A protein surface that mixes exposed hydrophobic side chains with acidic ones sets a binder two tasks: to cover the nonpolar groups, and to leave the neighbouring carboxylates either solvated or paired with a charge. Such was the site on this target, a thioredoxin-like fold domain-containing protein from Aquificaceae.

Target sequence: MVVELVESNFCPKCAAVKERVEKVAREMGVEVRLLDPIDDADRIVKLGILTSPAVVVNGKVKFAGVIPTEEKIRQAIEEELS

Starting minibinder, 70 residues: SREEIIKLIEKIIKNMENPEGRNAVKKILKRKKEGGSKAAILYQVRHVYETFDELKDLLEELIKLIEEEN

Modelled complex:
Amino acid sequence: MVVELVESNFCPKCAAVKERVEKVAREMGVEVRLLDPIDDADRIVKLGILTSPAVVVNGKVKFAGVIPTEEKIRQAIEEELS
Amino acid sequence: SREEIIKLIEKIIKNMENPEGRNAVKKILKRKKEGGSKAAILYQVRHVYETFDELKDLLEELIKLIEEEN
Repeated sequence: MVVELVESNFCPKCAAVKERVEKVAREMGVEVRLLDPIDDADRIVKLGILTSPAVVVNGKVKFAGVIPTEEKIRQAIEEELS
Repeated sequence: SREEIIKLIEKIIKNMENPEGRNAVKKILKRKKEGGSKAAILYQVRHVYETFDELKDLLEELIKLIEEEN
């Protein structure tokens, strides 16, 4: 399982989301892939992502445009582990 | 038109000062020439617009031309 993260360079929310997602994923033994807005644009638009930051688990957008808590990130990953 | 879009992208590349921004726009040009999807190209252009704080008027014109393309 891979958690995918979409972010923007000029988004203060994105730095916080990245840090939290990487911490929780590391604790849970889940890989994080950072999607590049230029190189990965096709996948981003296919996922229907219109805003940053976005957190994707198992091909499902769990959070968009918000800074989720570590607990909410953990719950989102746990939902997809079954 | 496709020709107008390509010429405007080339103008943006020529005038952009930030090398990261210029490289991103070069990748957009390549995708447009290869027939990439309108949605992906718009996403890329909007990313450049938000990130590099250069040539905002030209990037807005580019977005408009791409949105109008069939």

All structures and binding effects described here came from computation, not measurement.

In the starting model, helix 2 of the binder placed A24 and K27 against target I38, while binder K27 and R31 formed salt bridges with target D39 and D42, respectively. On helix 3, binder A39 met target V45, binder A40 met target A41 and D42, and binder Y43 lay across target P37, I44 and V45. Binder Q44 touched target I38 and A41 and hydrogen-bonded to the I38 backbone. Further along, binder H47 covered target P37 and I38, and binder T51 rested on target F10. This was the first working design.

Round 1 paired K27L with S37D, and was worth a look because predicted binding fell sharply. Binder K27 had lain along target I38 and paired with target D39, while loop residue S37 had grazed target D42. The variant could not be placed reliably. Leucine cannot form the salt bridge, and aspartate may have repelled D42, but the two effects were not separated.

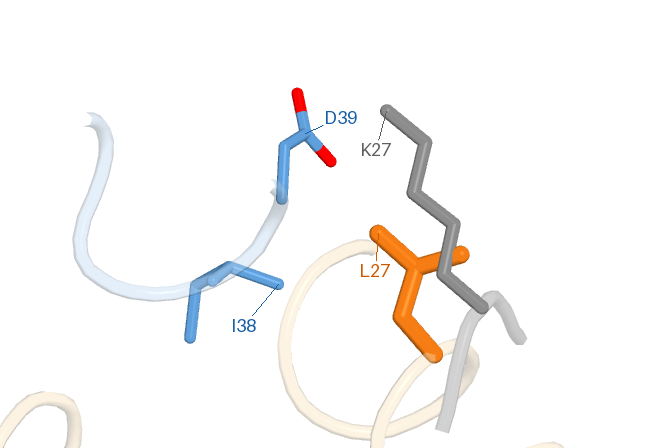
K27L beside target I38 and D39, with the old side chain in gray, the new one in orange and target residues in blue. Each close-up shows one of several predicted models, with close polar atoms joined by dashes; only those that persist from model to model count as bonds in the text.

After Y43W in round 2, the predicted affinity was much lower. The binder's tyrosine had covered target P37, I44 and V45, and no dependable binding geometry emerged with tryptophan. A larger ring might seem suited to these nonpolar residues, so the contacts did not explain the loss.

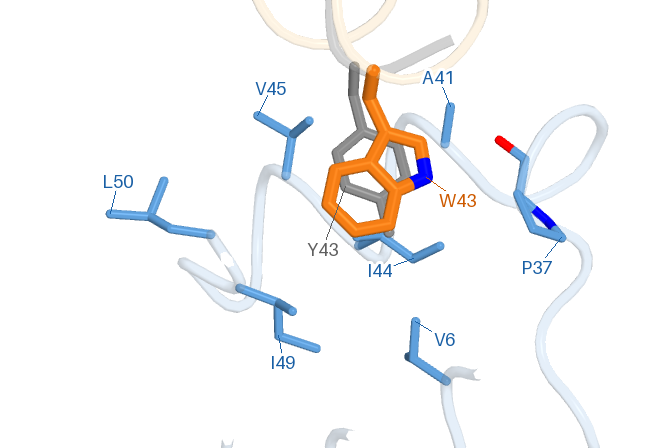
Y43W among target residues including P37, I44 and V45.

Given A40I, Y43V and Q44F, the round 3 variant was expected to fall far short of the working design. Its position on the target was uncertain. On binder helix 3, isoleucine added bulk where alanine had met target A41 and D42, valine removed the aromatic ring, and phenylalanine gave up the side-chain hydrogen bond to target I38. Any of these could have contributed.

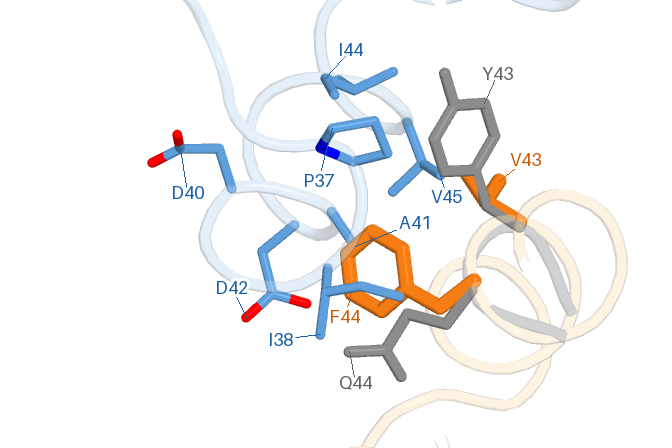
Y43V and Q44F, laid onto the earlier design's pose, near target P37, I38, A41, I44 and V45.

Round 4 combined A24K, A40L and E50F, which greatly impaired modelled binding. The two binder alanines had sat against target I38 and against target A41 and D42, whereas binder E50 had only brushed target F10. Crowding at the alanine positions was a plausible cause, though there was no trustworthy complex in which to check it.

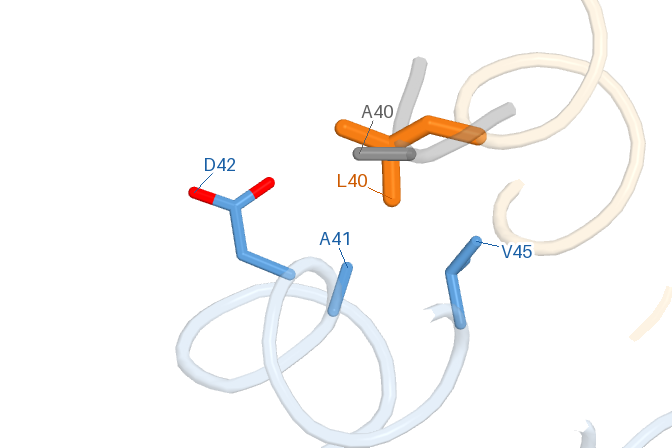
A40L next to target A41, D42 and V45.

After Y43W, H47F and E50R in round 5, the predicted affinity was higher, and all three entered the working design. Binder W43 kept the tyrosine's contacts with target P37, I44 and V45, extended to target A41, I49, L50 and T51, and hydrogen-bonded to the P37 backbone. An indole offers both a broad nonpolar face and an NH donor. Binder F47 retained target P37 and I38 and added S8, while binder R50 lightly touched target L50, T51 and S52 instead of F10.

Since Y43W alone had done badly, the tryptophan apparently needed one or both accompanying mutations. None of the three could be credited individually.

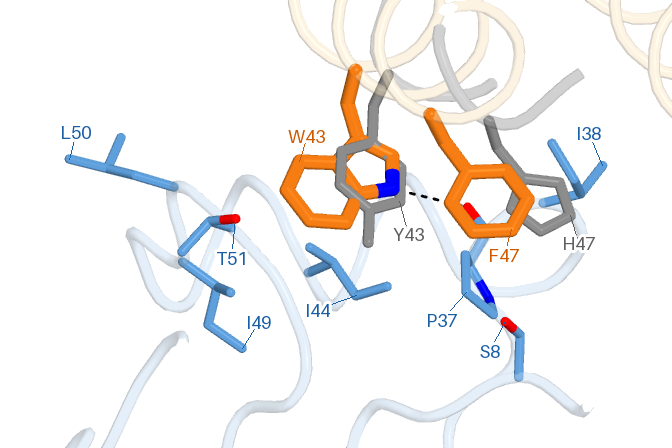
Y43W and H47F with target S8, P37, I38, I44, I49, L50 and T51.

Given S37T, F47V and R50A in round 6, binding was expected to be far weaker than in the working design. Valine probably could not span target S8, P37 and I38 as the binder's phenyl ring had. The other mutations altered only glancing contacts, with target D42 and target L50 to S52, but the variant had no convincing placement and their share was unknown.

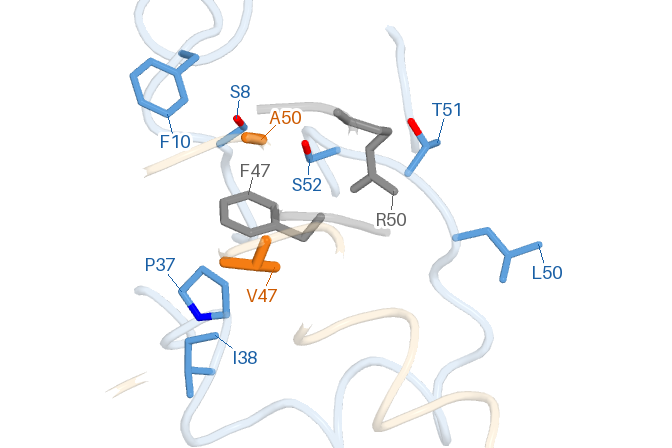
F47V and R50A near target S8, P37, I38, L50, T51 and S52.

E20D, in round 7, deserved attention because it severely weakened predicted binding. Binder E20, on helix 2, had leaned on target F10. Aspartate keeps the charge and is only one methylene shorter, yet the model no longer settled on a complex. The contacts offered no clear reason for so large an effect.

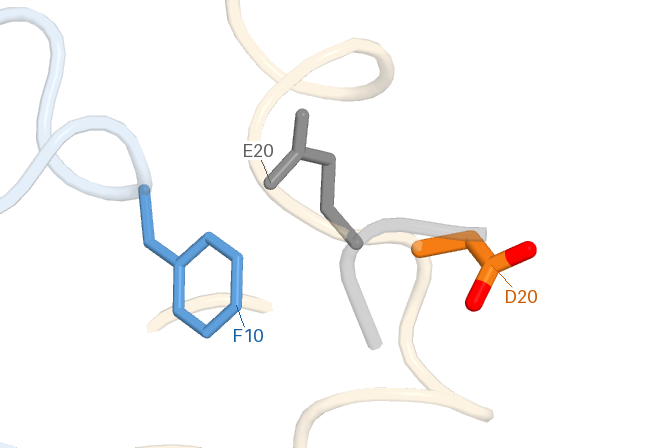
E20D beside target F10.

After A24V, R31V and F47I in round 8, the computed affinity was far lower. The binder lost the arginine that had paired with target D42 and the ring over target S8, P37 and I38, and it gained bulk at position 24, beside I38. Three new β-branched residues may also have strained its helices. With the bound geometry unresolved, these remained possibilities.

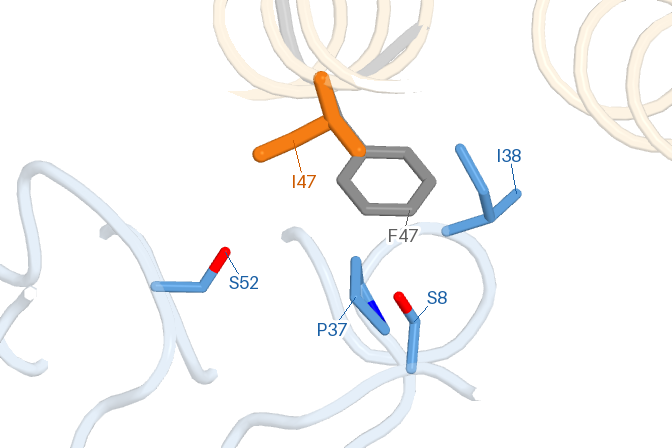
F47I, superimposed on the earlier design's pose, with target S8, P37, I38 and S52.

Given S37K alone, the round 9 variant was expected to trail the working design by a wide margin. The binder's serine had only skimmed target D42, and although lysine might have paired with that carboxylate, no credible complex formed. The serine may have mattered for the shape of its own loop, since so faint a contact hardly explained the result.

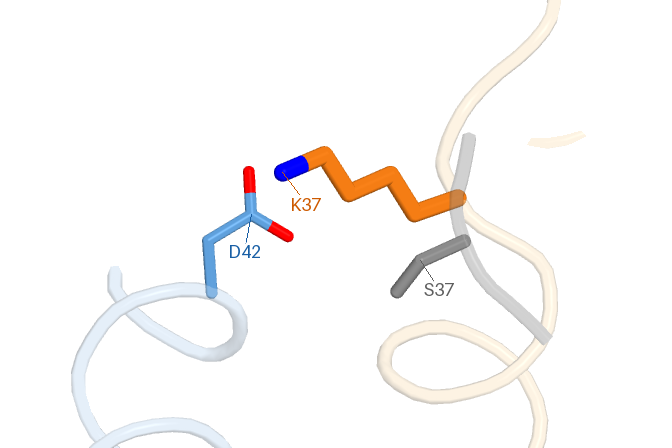
S37K near target D42.

Round 10 brought together E20M, S37H and A40L, notable for a steep drop in predicted binding. The original binder residues had touched target F10, D42 and the A41 region, respectively, and the new contacts could not be assigned. As in rounds 3 and 4, a bulky residue at position 40 accompanied a loss, but here too it had company.

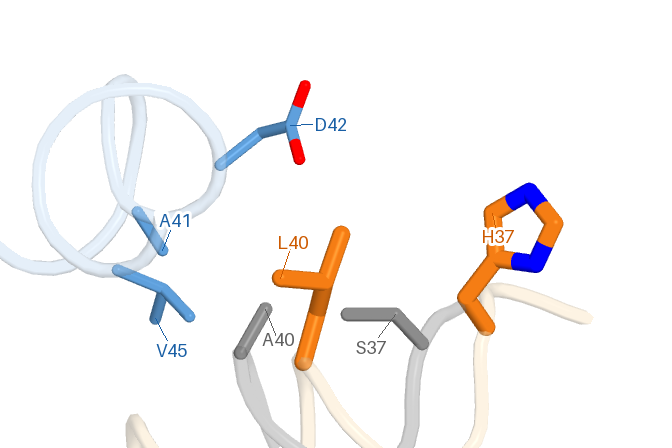
A40L and S37H with target A41, D42 and V45.

After K27E in round 11, the modelled affinity was much lower. Binder K27 had offered its aliphatic stem to target I38 and its positive tip to target D39. The variant had no well-defined bound position, but glutamate presumably turned that attraction into repulsion. As a single mutation, this was direct evidence that position 27 mattered in the predictions.

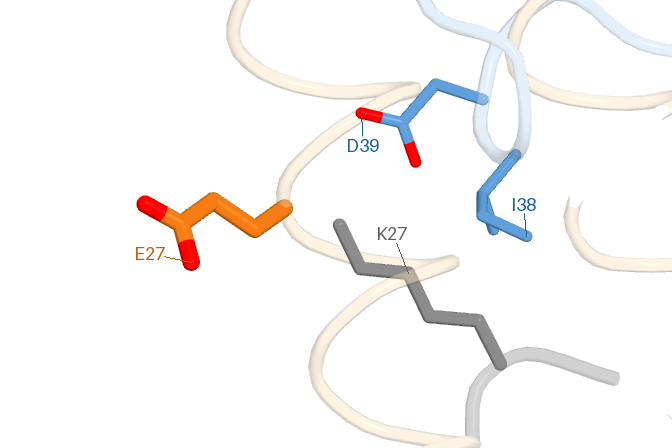
K27E, laid onto the earlier design's pose, beside target I38 and D39.

Given I6E, the round 12 variant was expected to surpass the working design, and it was carried forward. Binder position 6 lay on helix 1, and neither residue there made a lasting contact with the target. The interface therefore did not explain the gain. An indirect effect on the helical bundle, perhaps through pairing with the binder's own lysines, was conceivable.

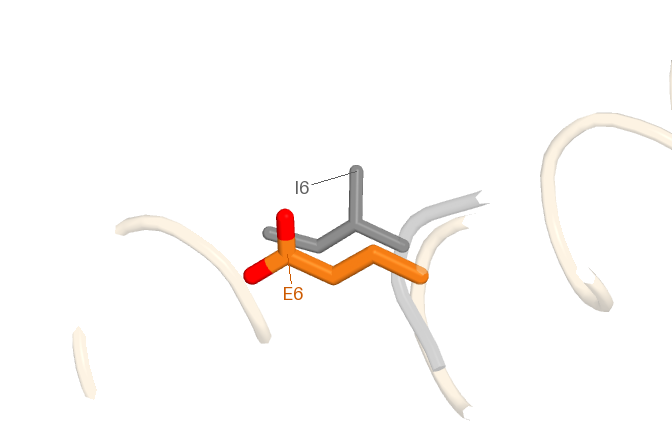
I6E on the binder, with no target residue close enough to be drawn.

The round 13 pair, A40S and F47S, merited a look because it strongly impaired computed binding. Binder A40 had by now been resting on target A41 alone, and binder F47 on target S8, P37 and I38. The serine variant could not be positioned with confidence. Losing the ring's nonpolar surface seemed the likelier cause, although a hydroxyl at position 40 could also have been costly to bury.

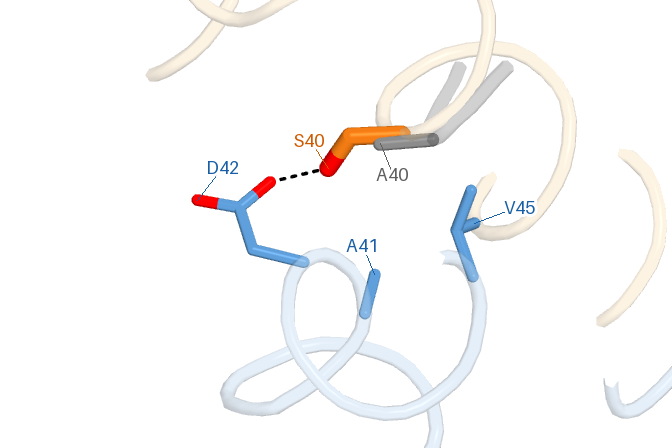
A40S next to target A41, D42 and V45.

After S1G and E20D in round 14, the predicted affinity was higher, and both joined the working design. Binder residue 1 had no persistent target contact before or after, and binder D20 lay against target F10 as E20 had. E20D had done badly in round 7, but now it came with S1G and on a background containing I6E. Context evidently mattered, in a way the contacts did not reveal.

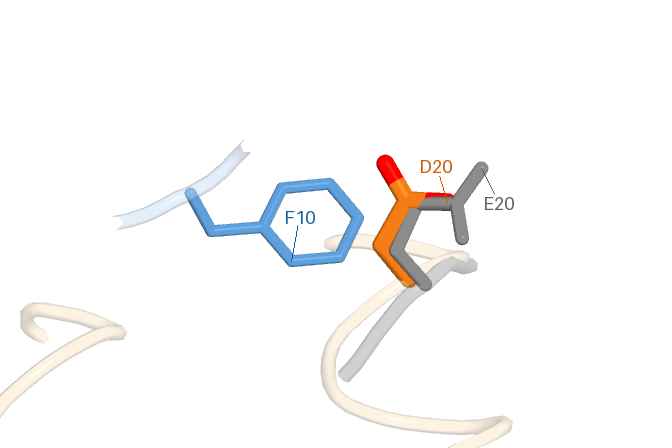
E20D with target F10.

Given K27L and F47Y in round 15, the variant was expected to bind far less well than the working design. No reliable arrangement was found. Leucine again removed the charge facing target D39, and tyrosine added a hydroxyl to the ring that had covered target S8, P37 and I38. Because the lost salt bridge might have sufficed, tyrosine could not be judged separately.

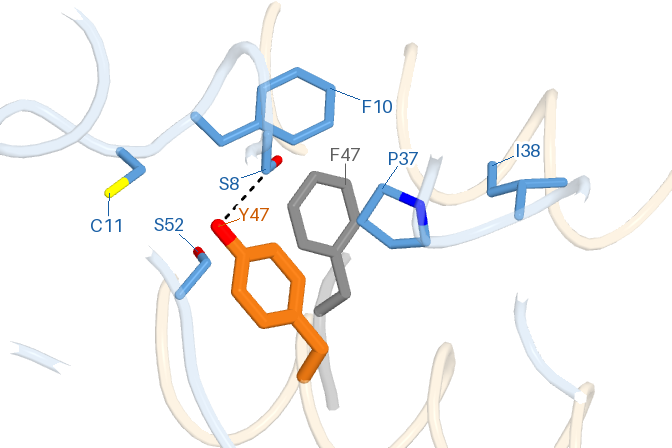
F47Y among target S8, F10, C11, P37, I38 and S52.

F47K, in round 16, was instructive because by itself it greatly reduced predicted binding. A flexible, charged chain replaced the binder's ring over target P37 and I38, and the complex became indeterminate. This largely nonpolar spot probably offered too little to compensate for desolvating a lysine.

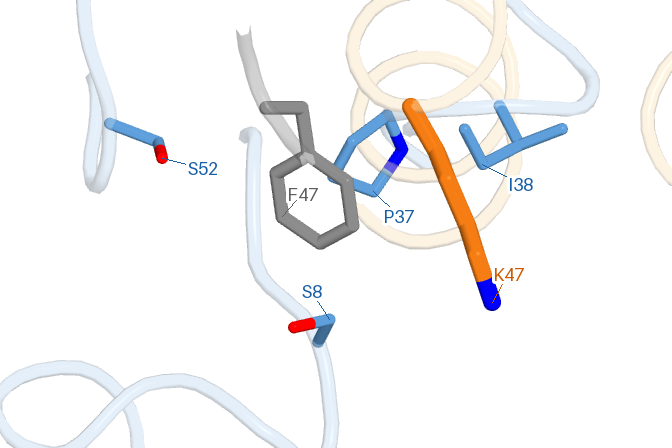
F47K, superimposed on the earlier design's pose, near target S8, P37, I38 and S52.

After A24L and F52S in round 17, the predicted affinity was much lower. Binder L24 kept target I38 and reached F10, and binder loop residue 52 still touched F10 as a serine. Elsewhere, binder N18 gained contact with F10, and binder R31 and W43 gained hydrogen bonds to the backbones of target I38 and I49, respectively. However, both salt bridges, to target D39 and D42, disappeared, as did the contact of binder A39 with target V45. The binder seemed to have shifted, with the new contacts failing to repay those lost.

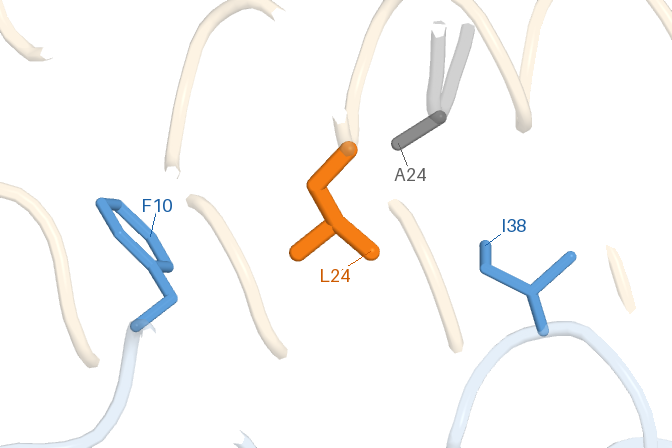
A24L beside target F10 and I38.

The best design overall was that of round 14, carrying S1G, I6E, E20D, Y43W, H47F and E50R. It was predicted to bind far better than the start, and its interface was modelled with confidence.

Final sequence: GREEIEKLIEKIIKNMENPDGRNAVKKILKRKKEGGSKAAILWQVRFVYRTFDELKDLLEELIKLIEEEN

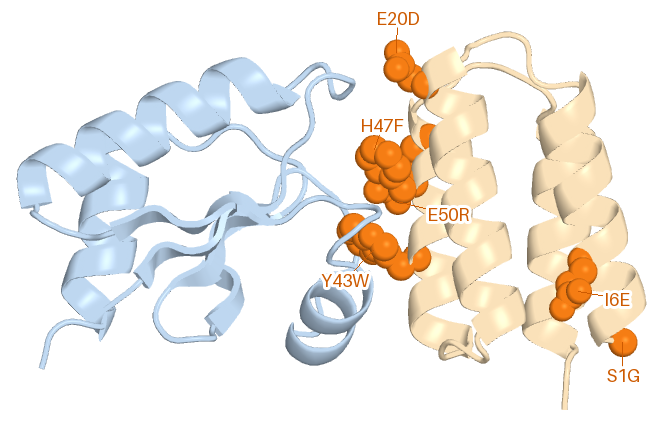
The whole final complex, with the target in pale blue, the binder in pale orange and side chains that differ from the start as orange spheres.

The predictions favored an aromatic centre on binder helix 3. W43 filled the nonpolar patch around target P37, I44, V45 and I49 and bonded to the P37 backbone, while F47 covered target S8, P37 and I38. These were favored as a set with binder R50, which in the final model hydrogen-bonded to target S52. Binder Q44 supplied a hydrogen bond to the target I38 backbone, and the positive side chains of binder K27 and R31 paired with target D39 and D42. Alanines at binder positions 24, 39 and 40 appeared to allow a close approach, and binder D20, T51 and F52 gathered around target F10.

The predictions disfavored a negative charge at binder position 27 and lysine at 37 or 47. On weaker evidence from combined mutations, they also disfavored removing either salt bridge, enlarging binder A24 or A40, and exchanging F47 for a smaller, nonaromatic residue. The preferred binder covered the hydrophobic patch with rings, kept small residues where the surfaces met closely, and answered target D39 and D42 with positive charges.